Engineer: The target is a phosphoribosyltransferase domain-containing protein from Aeromicrobium. Its site consists mostly of loops, one rich in proline, plus part of a helix. The binder is a nanobody.

Target sequence: MRVGWGAALADLVIGADCPGCGRVTLGLCPTCRRMLRPRPAVVPLEPDDLTVIASAAYSGTAERVVRRWKDLGHAQTARWAAHALAASVAFHGVQDPLLIPVPATRRSRRRRGGWLVSELATGATSVLAGIGVRAEVAPLVRLVRQPADQRRLGVVERARNTRGAFVTRSAPRGREVLVVDDVVTTGSTVRAVAAALERAGTSVTGAAVVVATPPPRPGPLPLVDEPADG

Starting nanobody: QVQLQESGGGLVQAGGSLRLSCTTSGFKISLYNLSWFRQAPGEEREFVGAIYAGGGNTDYADSVKGRFTISRDNAKNTFYLQMNSLKTEDTAVYYCARSTNFFGFNYYAVWGQGTQVTVSS

Co-folded model of the target and the binder:
Amino acid sequence: MRVGWGAALADLVIGADCPGCGRVTLGLCPTCRRMLRPRPAVVPLEPDDLTVIASAAYSGTAERVVRRWKDLGHAQTARWAAHALAASVAFHGVQDPLLIPVPATRRSRRRRGGWLVSELATGATSVLAGIGVRAEVAPLVRLVRQPADQRRLGVVERARNTRGAFVTRSAPRGREVLVVDDVVTTGSTVRAVAAALERAGTSVTGAAVVVATPPPRPGPLPLVDEPADG
Amino acid sequence: QVQLQESGGGLVQAGGSLRLSCTTSGFKISLYNLSWFRQAPGEEREFVGAIYAGGGNTDYADSVKGRFTISRDNAKNTFYLQMNSLKTEDTAVYYCARSTNFFGFNYYAVWGQGTQVTVSS
């Protein structure tokens, strides 16, 4: 649908408002657009075993825009999300990355107002191409179906036991691999996807997301005590 | 695992030069803020300077500006503090640290063990 039919016309017809602040406008108003310029940074997650880059903090205006994008699928917010993801990918500084989207749940796929991460990643590849980065989307990872509503064959469920377990094939060798998602909070999902890829023989360089929930602030710098008598 | 290790400390005469190294492992140094701090006995740990993620802009404490230079070598996972025109006041244990700035706040500092620099008159 991103064929350039001018979001302005659709907004006027359906009573559009800025997804950031709510004022009547064409998509993101200039103020919200400036506030939401992607600013990629490493997300300070614990444990520090996967480098995750996000382009905005999931708070305030960015939170409102992401919620509107996820719930309503507005073309203007989708464009912003694609640019933000592209910035997060580019910040890794890798050549020609392979982007592995976190798989959508069955419920997410049924909601027409929601965007699949694979569609977001495809939009990001278009943005990345404009700056000379040749990314490719490879939806290699699947979410293992929860068998809770099918008790006929409980044997498999007992062996796996993990709700939301991910399975995958190995990626082609020779490409830097990035897990991609829309929002990171604790990092548990991107880590689980990365772990599935590692189990399948694929090294994962890191993850790139649109937004991250800000972690708690760090404590004060430690004081250095005087040397103790020996 | 994430590790930082300083080296290159020692005894040097005032007016001399010394280069400290911070060898890192377990992360891509170009993605993080990398800083030098120092601490003299009985004093608080003092910021010396930093090289920032991305473009590699640098910043220095007023007391060392113009005399100290921070650089990094991404291929060697190492960053450096070049100290010129050393003064006795520069005598301290020097520490390297890794952090990230996430939307205005520094997070997740990881520290090296420190290396002693002694400047004699």
């Amino acid at each position: 649908m991103r064929v350039g039919w001018g979001a302005a016309l659709a907004d006027l017809v359906i009573g559009a408002d800025c997804p950031g602040c709510g004022r009547v406008t064409l998509g993101l108003c200039p103020t919200c657009r400036r506030m939401l310029r992607p600013r990629p940074a490493v997300v300070p997650l614990e444990p520090d075993d996967l480098t995750v880059i996000a382009s905005a903090a999931y708070s305030g205006t960015a939170e409102r825009v992401v919620r509107r994008w996820k719930d309503l699928g507005h073309a203007q917010t989708a464009r912003w999300a694609a640019h933000a993801l592209a910035a997060s990918v580019a910040f890794h500084g890798v050549q020609d990355p392979l982007l592995i989207p976190v798989p959508a749940t069955r419920r997410s796929r049924r909601r027409r107002g929601g965007w699949l991460v694979s569609e977001l990643a495809t939009g990001a590849t278009s943005v990345l191409a404009g700056i000379g980065v040749r990314a490719e989307v490879a939806p290699l990872v699947r979410l293992v179906r929860q068998p809770a509503d099918q008790r006929r064959l409980g044997v498999v469920e007992r062996a796996r036991n993990t709700r939301g377990a991910f399975v995958t094939r190995s990626a082609p060798r020779g490409r830097e691999v990035l897990v991609v998602d829309d929002v990171v909070t604790t990092g548990s999902t991107v880590r689980a996807v990365a772990a599935a890829l590692e189990r399948a023989g694929t090294s994962v360089t890191g993850a790139a997301v649109v937004v991250a929930t800000p972690p708690p602030r760090p404590g004060p710098l430690p004081l250095v005590d005087e040397p103790a008598d020996g | 695992q994430v590790q930082l290790q300083e080296s290159g400390g020692g005894l040097v005469q005032a007016g001399g030069s010394l280069r400290l190294s911070c060898t890192t492992s377990g992360f891509k140094i170009s993605l993080y803020n990398l800083s030098w701090f120092r601490q003299a006995p009985g004093e608080e740990r003092e910021f010396v300077g930093a090289i920032y993620a991305g473009g590699g802009n640098t910043d220095y404490a007023d007391s060392v500006k113009g005399r100290f230079t921070i650089s990094r070598d991404n291929a060697k996972n190492t960053f450096y503090l070049q100290m010129n025109s050393l003064k006795t006041e520069d005598t301290a244990v020097y520490y390297c640290a890794r952090s990230t700035n996430f939307f205005g706040f520094n997070y997740y500092a990881v520290w090296g063990q420190g290396t002693q620099v002694t400047v004699s008159s």

Analyst: The structures and outcomes are all computed rather than measured, so every effect on binding is a prediction. Numbering is sequential along each chain, not an antibody scheme, and residues are the binder's unless marked as the target's. Each round modifies the template, the highest-ranked design at that point.

Engineer: What does the replacement Y32→M do in CDR1?

Analyst: It ranks far lower. Y32 rests against target V42, while the methionine variant has no reliable placement. A flexible chain may be a poor substitute for the ring.

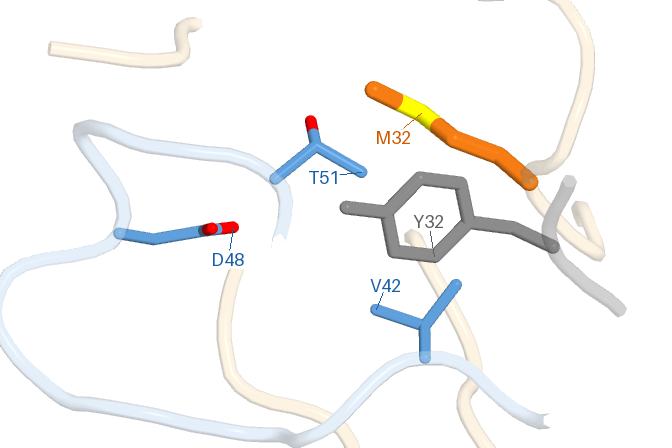
Y32→M near target V42, D48 and T51, with the old side chain gray, the new one orange and target residues blue. Only one of the repeated predictions is pictured each time, with dashes for its possible hydrogen bonds; the text follows the consensus of the predictions, so the two can differ.

Engineer: And K28→R, also in CDR1?

Analyst: The rank is about the same, so K28 stays. Both hydrogen-bond to the backbone of target H92. Arginine also bonds to that histidine's side chain, and the shifted pose adds contacts elsewhere, without evident benefit.

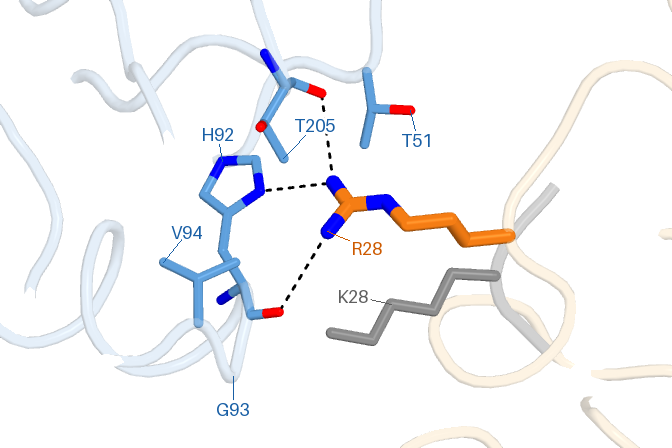
K28→R near target T51, H92 and G93.

Engineer: What about Y107→D in CDR3?

Analyst: It is predicted to diminish binding sharply. Y107 lies against target P44, P215, R217 and P218 and hydrogen-bonds to the P215 backbone. Aromatic rings suit proline surfaces, which a small, charged aspartate probably cannot cover. No dependable pose emerges.

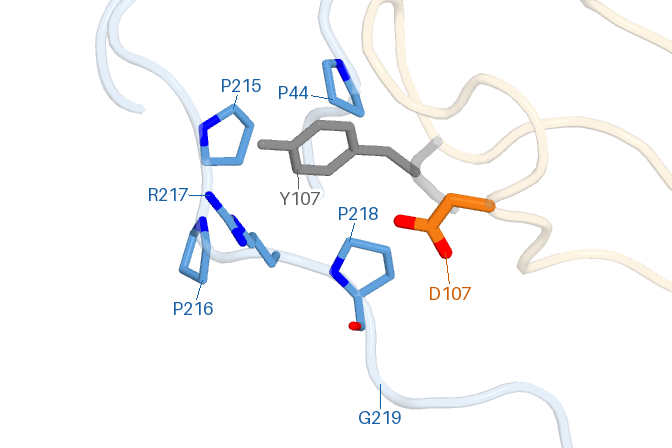
Y107→D overlaid on the template's pose, near target P44, P215 and P218.

Engineer: Suppose Y32→R comes with F105→S and Y107→T in CDR3?

Analyst: That ranks far lower, with the placement uncertain. It removes the rings touching target V42, R217 and the prolines, though their individual costs cannot be separated.

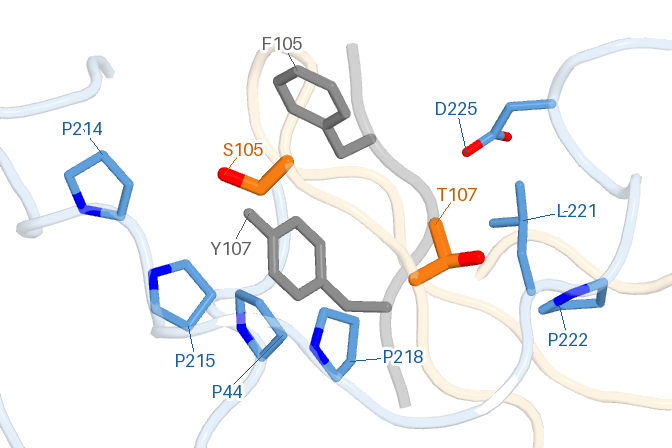
Y107→T and F105→S near target P44, P215 and P218.

Engineer: How about N33→S in CDR1, with T100→N and Y107→D in CDR3?

Analyst: Predicted binding falls steeply. N33 has no steady contact, T100 touches target P44, and the variant has no trustworthy pose. Y107→D is costly alone, so this says little about the other replacements.

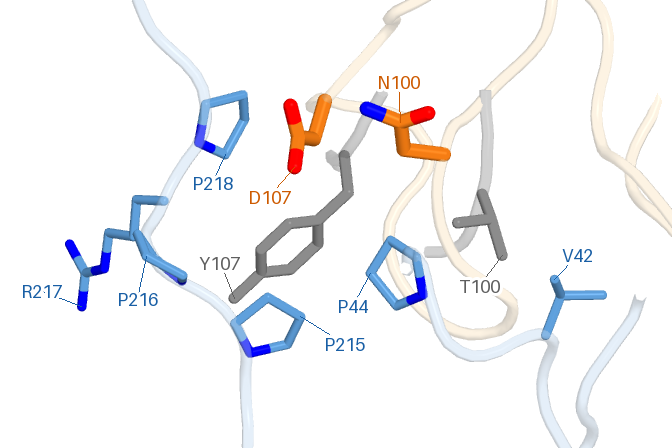
Y107→D and T100→N overlaid on the template's pose, near target V42, P44 and P215.

Engineer: What happens with L31→Y in CDR1?

Analyst: The rank holds about level, and L31 stays. Leucine touches target F91. Tyrosine also reaches target V42, T51 and H92, hydrogen-bonding to the last. But the pose shifts and K28 loses its bond to target H92, perhaps offsetting the gain.

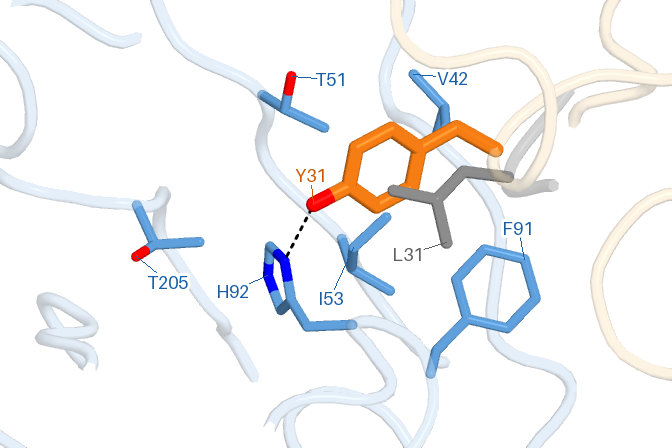
L31→Y near target V42, T51, F91 and H92.

Engineer: And F103→M in CDR3?

Analyst: It ranks higher and becomes the template. Phenylalanine meets target R39, S55, A56 and A57, whereas methionine meets target A57 and P214. In the shifted pose, T100, F102 and F105 gain contacts with target V42, P215 and P218 respectively, though Y107 loses its bond to target P215. The loop may settle better against the prolines.

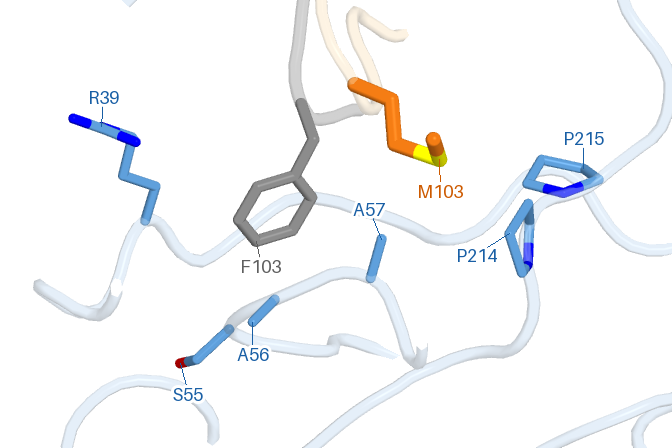
F103→M near target R39, A57 and P214.

Engineer: What of R98→Y with Y107→Q, both in CDR3?

Analyst: The pair ranks far lower. It gives up R98's salt bridge to target D48 and the ring of Y107, which in this template bonds to the backbone of target P216. Either loss could matter, and the new contacts are too uncertain to read.

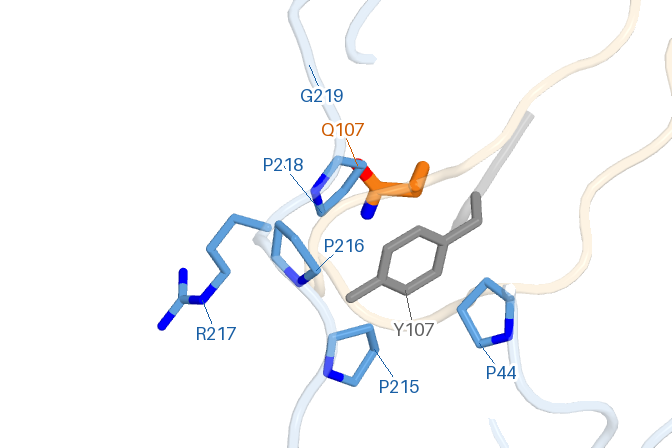
Y107→Q overlaid on the template's pose, near target P44, P215 and P216.

Engineer: How do T100→S, N101→S and Y108→W fare in CDR3?

Analyst: They are predicted to diminish binding. T100 touches target V42 and P44 and bonds to the V42 backbone, while serine, lacking the methyl group, only grazes that valine. S101 trades a faint contact with target A41 for a hydrogen bond to target E226. W108 keeps little of Y108's contact with target L221. As the pose moves, W111 leaves that leucine, and Y32 and Y107 lose hydrogen bonds. The losses plausibly outweigh the new bond.

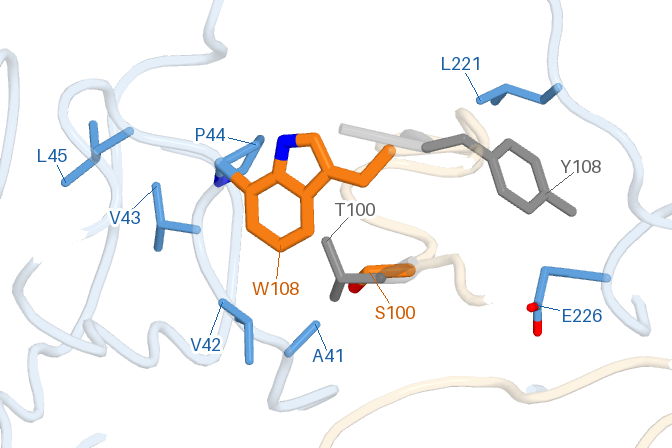
Y108→W and T100→S near target V42, P44 and L221.

Engineer: What about A53→G in CDR2?

Analyst: Predicted binding is essentially unchanged, so alanine stays. Neither residue contacts the target steadily.

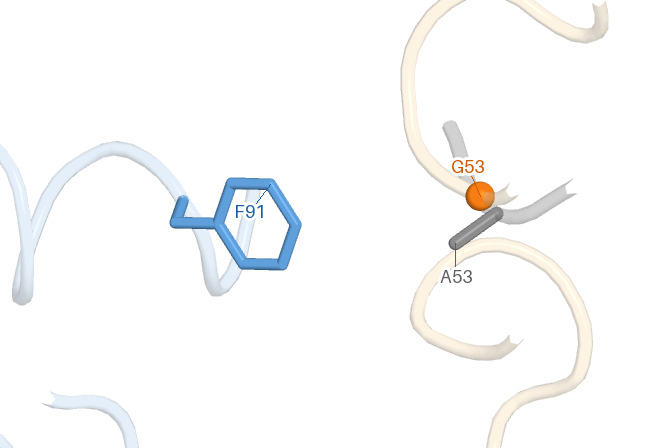
A53→G with target F91.

Engineer: And A53→M together with F102→W in CDR3?

Analyst: They rank about even with the template and are not kept. M53 reaches target F91. W102 retains F102's contacts with target A41, V43, P44, A212 and P215, adding target V42, A54, A56 and A57. However, L31 leaves target H92, and T100 loses its hydrogen bond and its contact with target P44. Extra bulk seems to trade one contact for another.

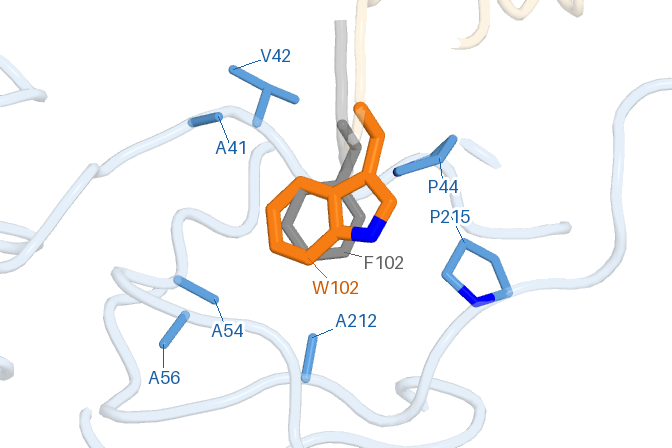
F102→W near target A41, V42, P44 and A212.

Engineer: What follows from Y32→N, with G104→Q and Y107→I in CDR3?

Analyst: A much lower rank, and no credible pose. G104 has no steady contact, but Y32 here hydrogen-bonds to target T51, as Y107 does to target P216. Losing both rings and their bonds is a likely cause, although replacing glycine could also strain the loop.

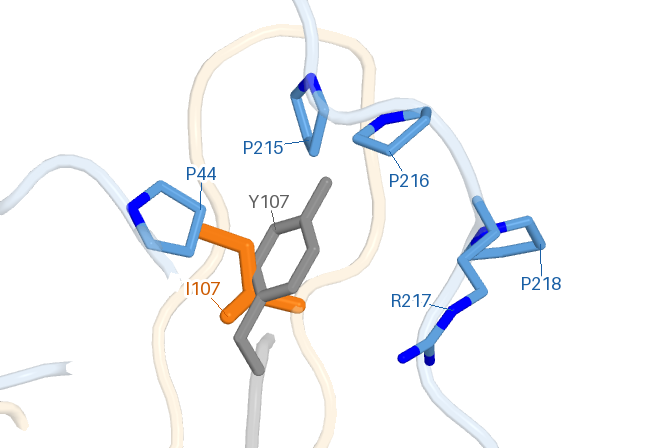
Y107→I near target P44, P215 and P218.

Engineer: How about N101→Y, F102→L and M103→F along CDR3?

Analyst: Together they are predicted to boost binding, and all enter the template. Position 101 still just brushes target A41. The smaller L102 keeps target V43, P44 and P215, while F103 extends methionine's contacts to target A56, A212 and P215. With the pose shift, L31 gains target I53 and Y32 loses its bond to target T51. Leucine may leave room for the neighbouring ring, which would explain why phenylalanine suits 103 now but ranks below methionine beside F102. No variant isolates that effect.

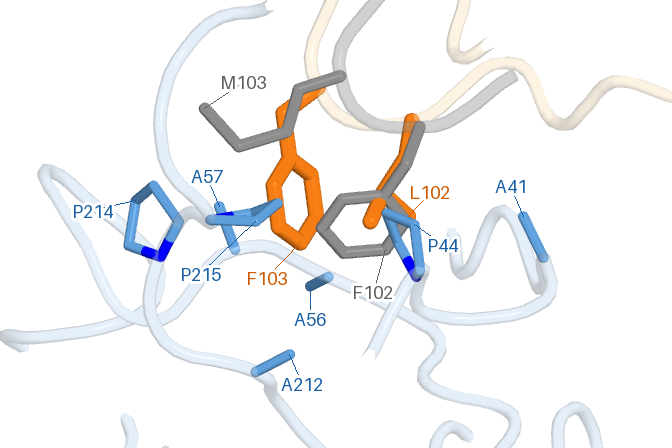
F102→L and M103→F near target P44, A57, A212 and P215.

Engineer: What do N106→Y and A109→D do in CDR3?

Analyst: They rank higher, giving a new template. The contacts do not explain it. Position 106 only skims target P218 either way, and D109 puts a negative charge near target D48, where alanine has no steady contact.

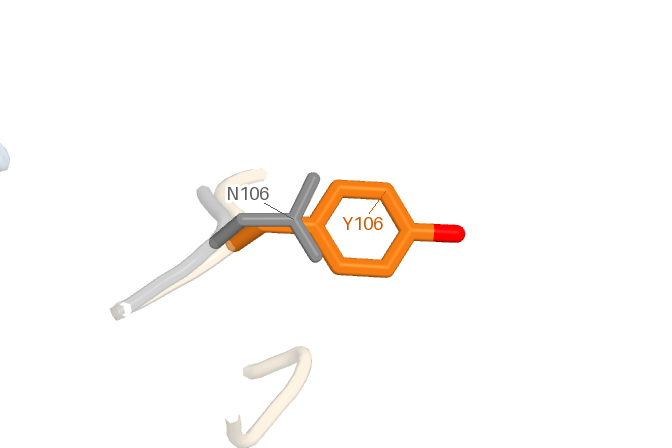
N106→Y, with no target residue close enough to draw.

Engineer: And T100→Y with Y107→M?

Analyst: Expected binding drops greatly, and no pose is reliable. Tyrosine may crowd threonine's place against target V42 and P44, while methionine lacks the ring and hydroxyl that Y107 offers the target's prolines.

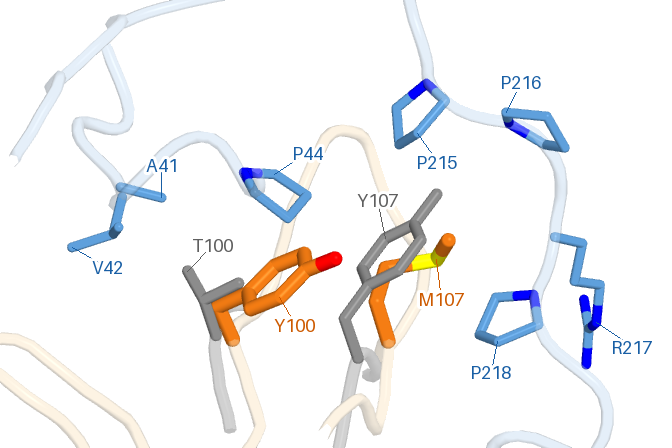
Y107→M and T100→Y overlaid on the template's pose, near target V42, P44 and P215.

Engineer: What about F103→Y, Y106→S and Y107→F?

Analyst: This set ranks lower. Y103 leaves target A56 but bonds to the backbone of target T213, and S106 has no steady contact. F107 keeps target P44 and gains target G219, but loses target P215, P218 and the P216 bond. A shift in pose also moves L31 off target I53 and H92. Y107's hydroxyl may matter, though the other replacements could share the blame.

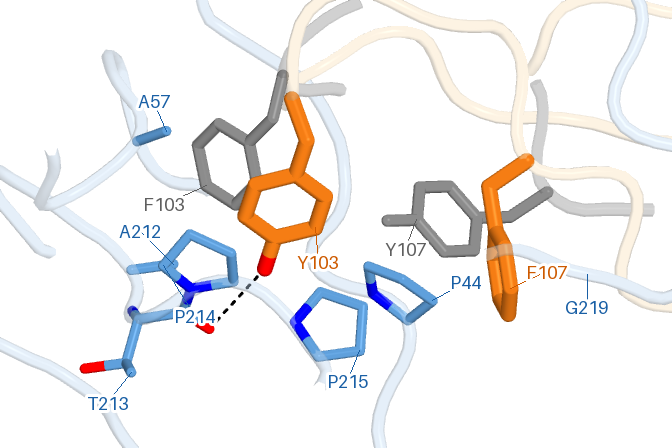
F103→Y and Y107→F near target P44, T213 and G219.

Engineer: How do Y32→S, R98→N and F105→Y compare?

Analyst: They rank far below the template, without a dependable pose. The ring against target V42 and the salt bridge to target D48 both go, which may mask any effect of adding a hydroxyl beside target R217 and P218.

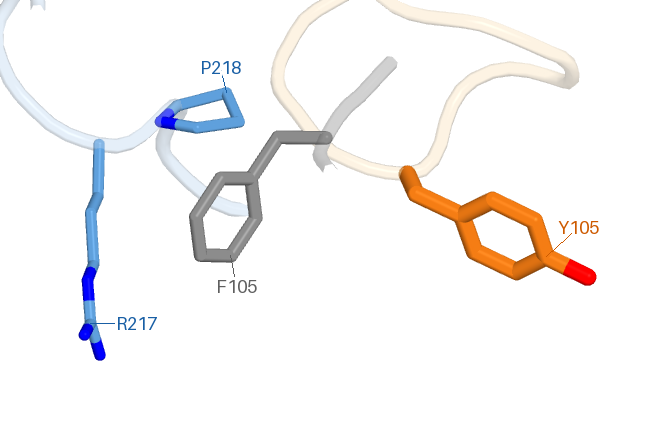
F105→Y overlaid on the template's pose, near target R217 and P218.

Engineer: Which design ranks highest overall?

Analyst: The one carrying N101→Y, F102→L, N106→Y and A109→D, with phenylalanine back at 103. It ranks far higher than the start, and its predicted interface is moderately confident.

Its sequence: QVQLQESGGGLVQAGGSLRLSCTTSGFKISLYNLSWFRQAPGEEREFVGAIYAGGGNTDYADSVKGRFTISRDNAKNTFYLQMNSLKTEDTAVYYCARSTYLFGFYYYDVWGQGTQVTVSS

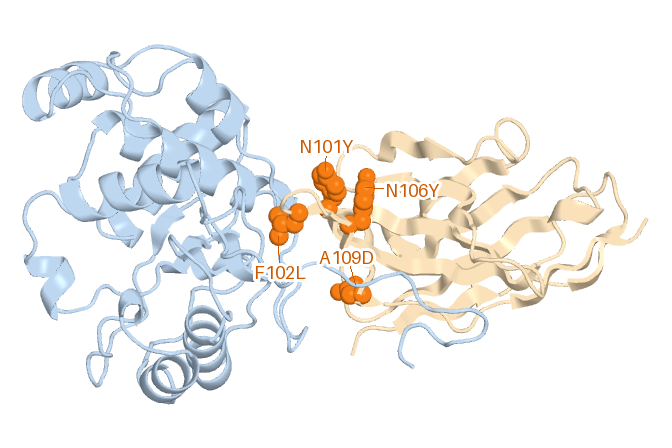
The final complex, with the target pale blue, the binder pale orange and side chains that differ from the start as orange spheres.

Engineer: What does this target want from a binder?

Analyst: The predictions favor aromatic CDR3 residues along the target's prolines: the binder's F103, F105 and especially Y107, with its hydrogen bond to the target backbone. They favor compact T100 against target V42 and P44, and nonpolar side chains fitted as a pair at 102 and 103, with leucine and phenylalanine in the top design.

Around that core, they favor Y32 against target V42 and retain R98 opposite target D48, K28 and L31 at the target's helix, and Y108 with framework F37 and W111 around target L221. They argue against replacing Y32 or Y107, since every variant doing so ranks lower, and they show no net reward for the bulkier side chains tried at 28, 31, 53 and 102.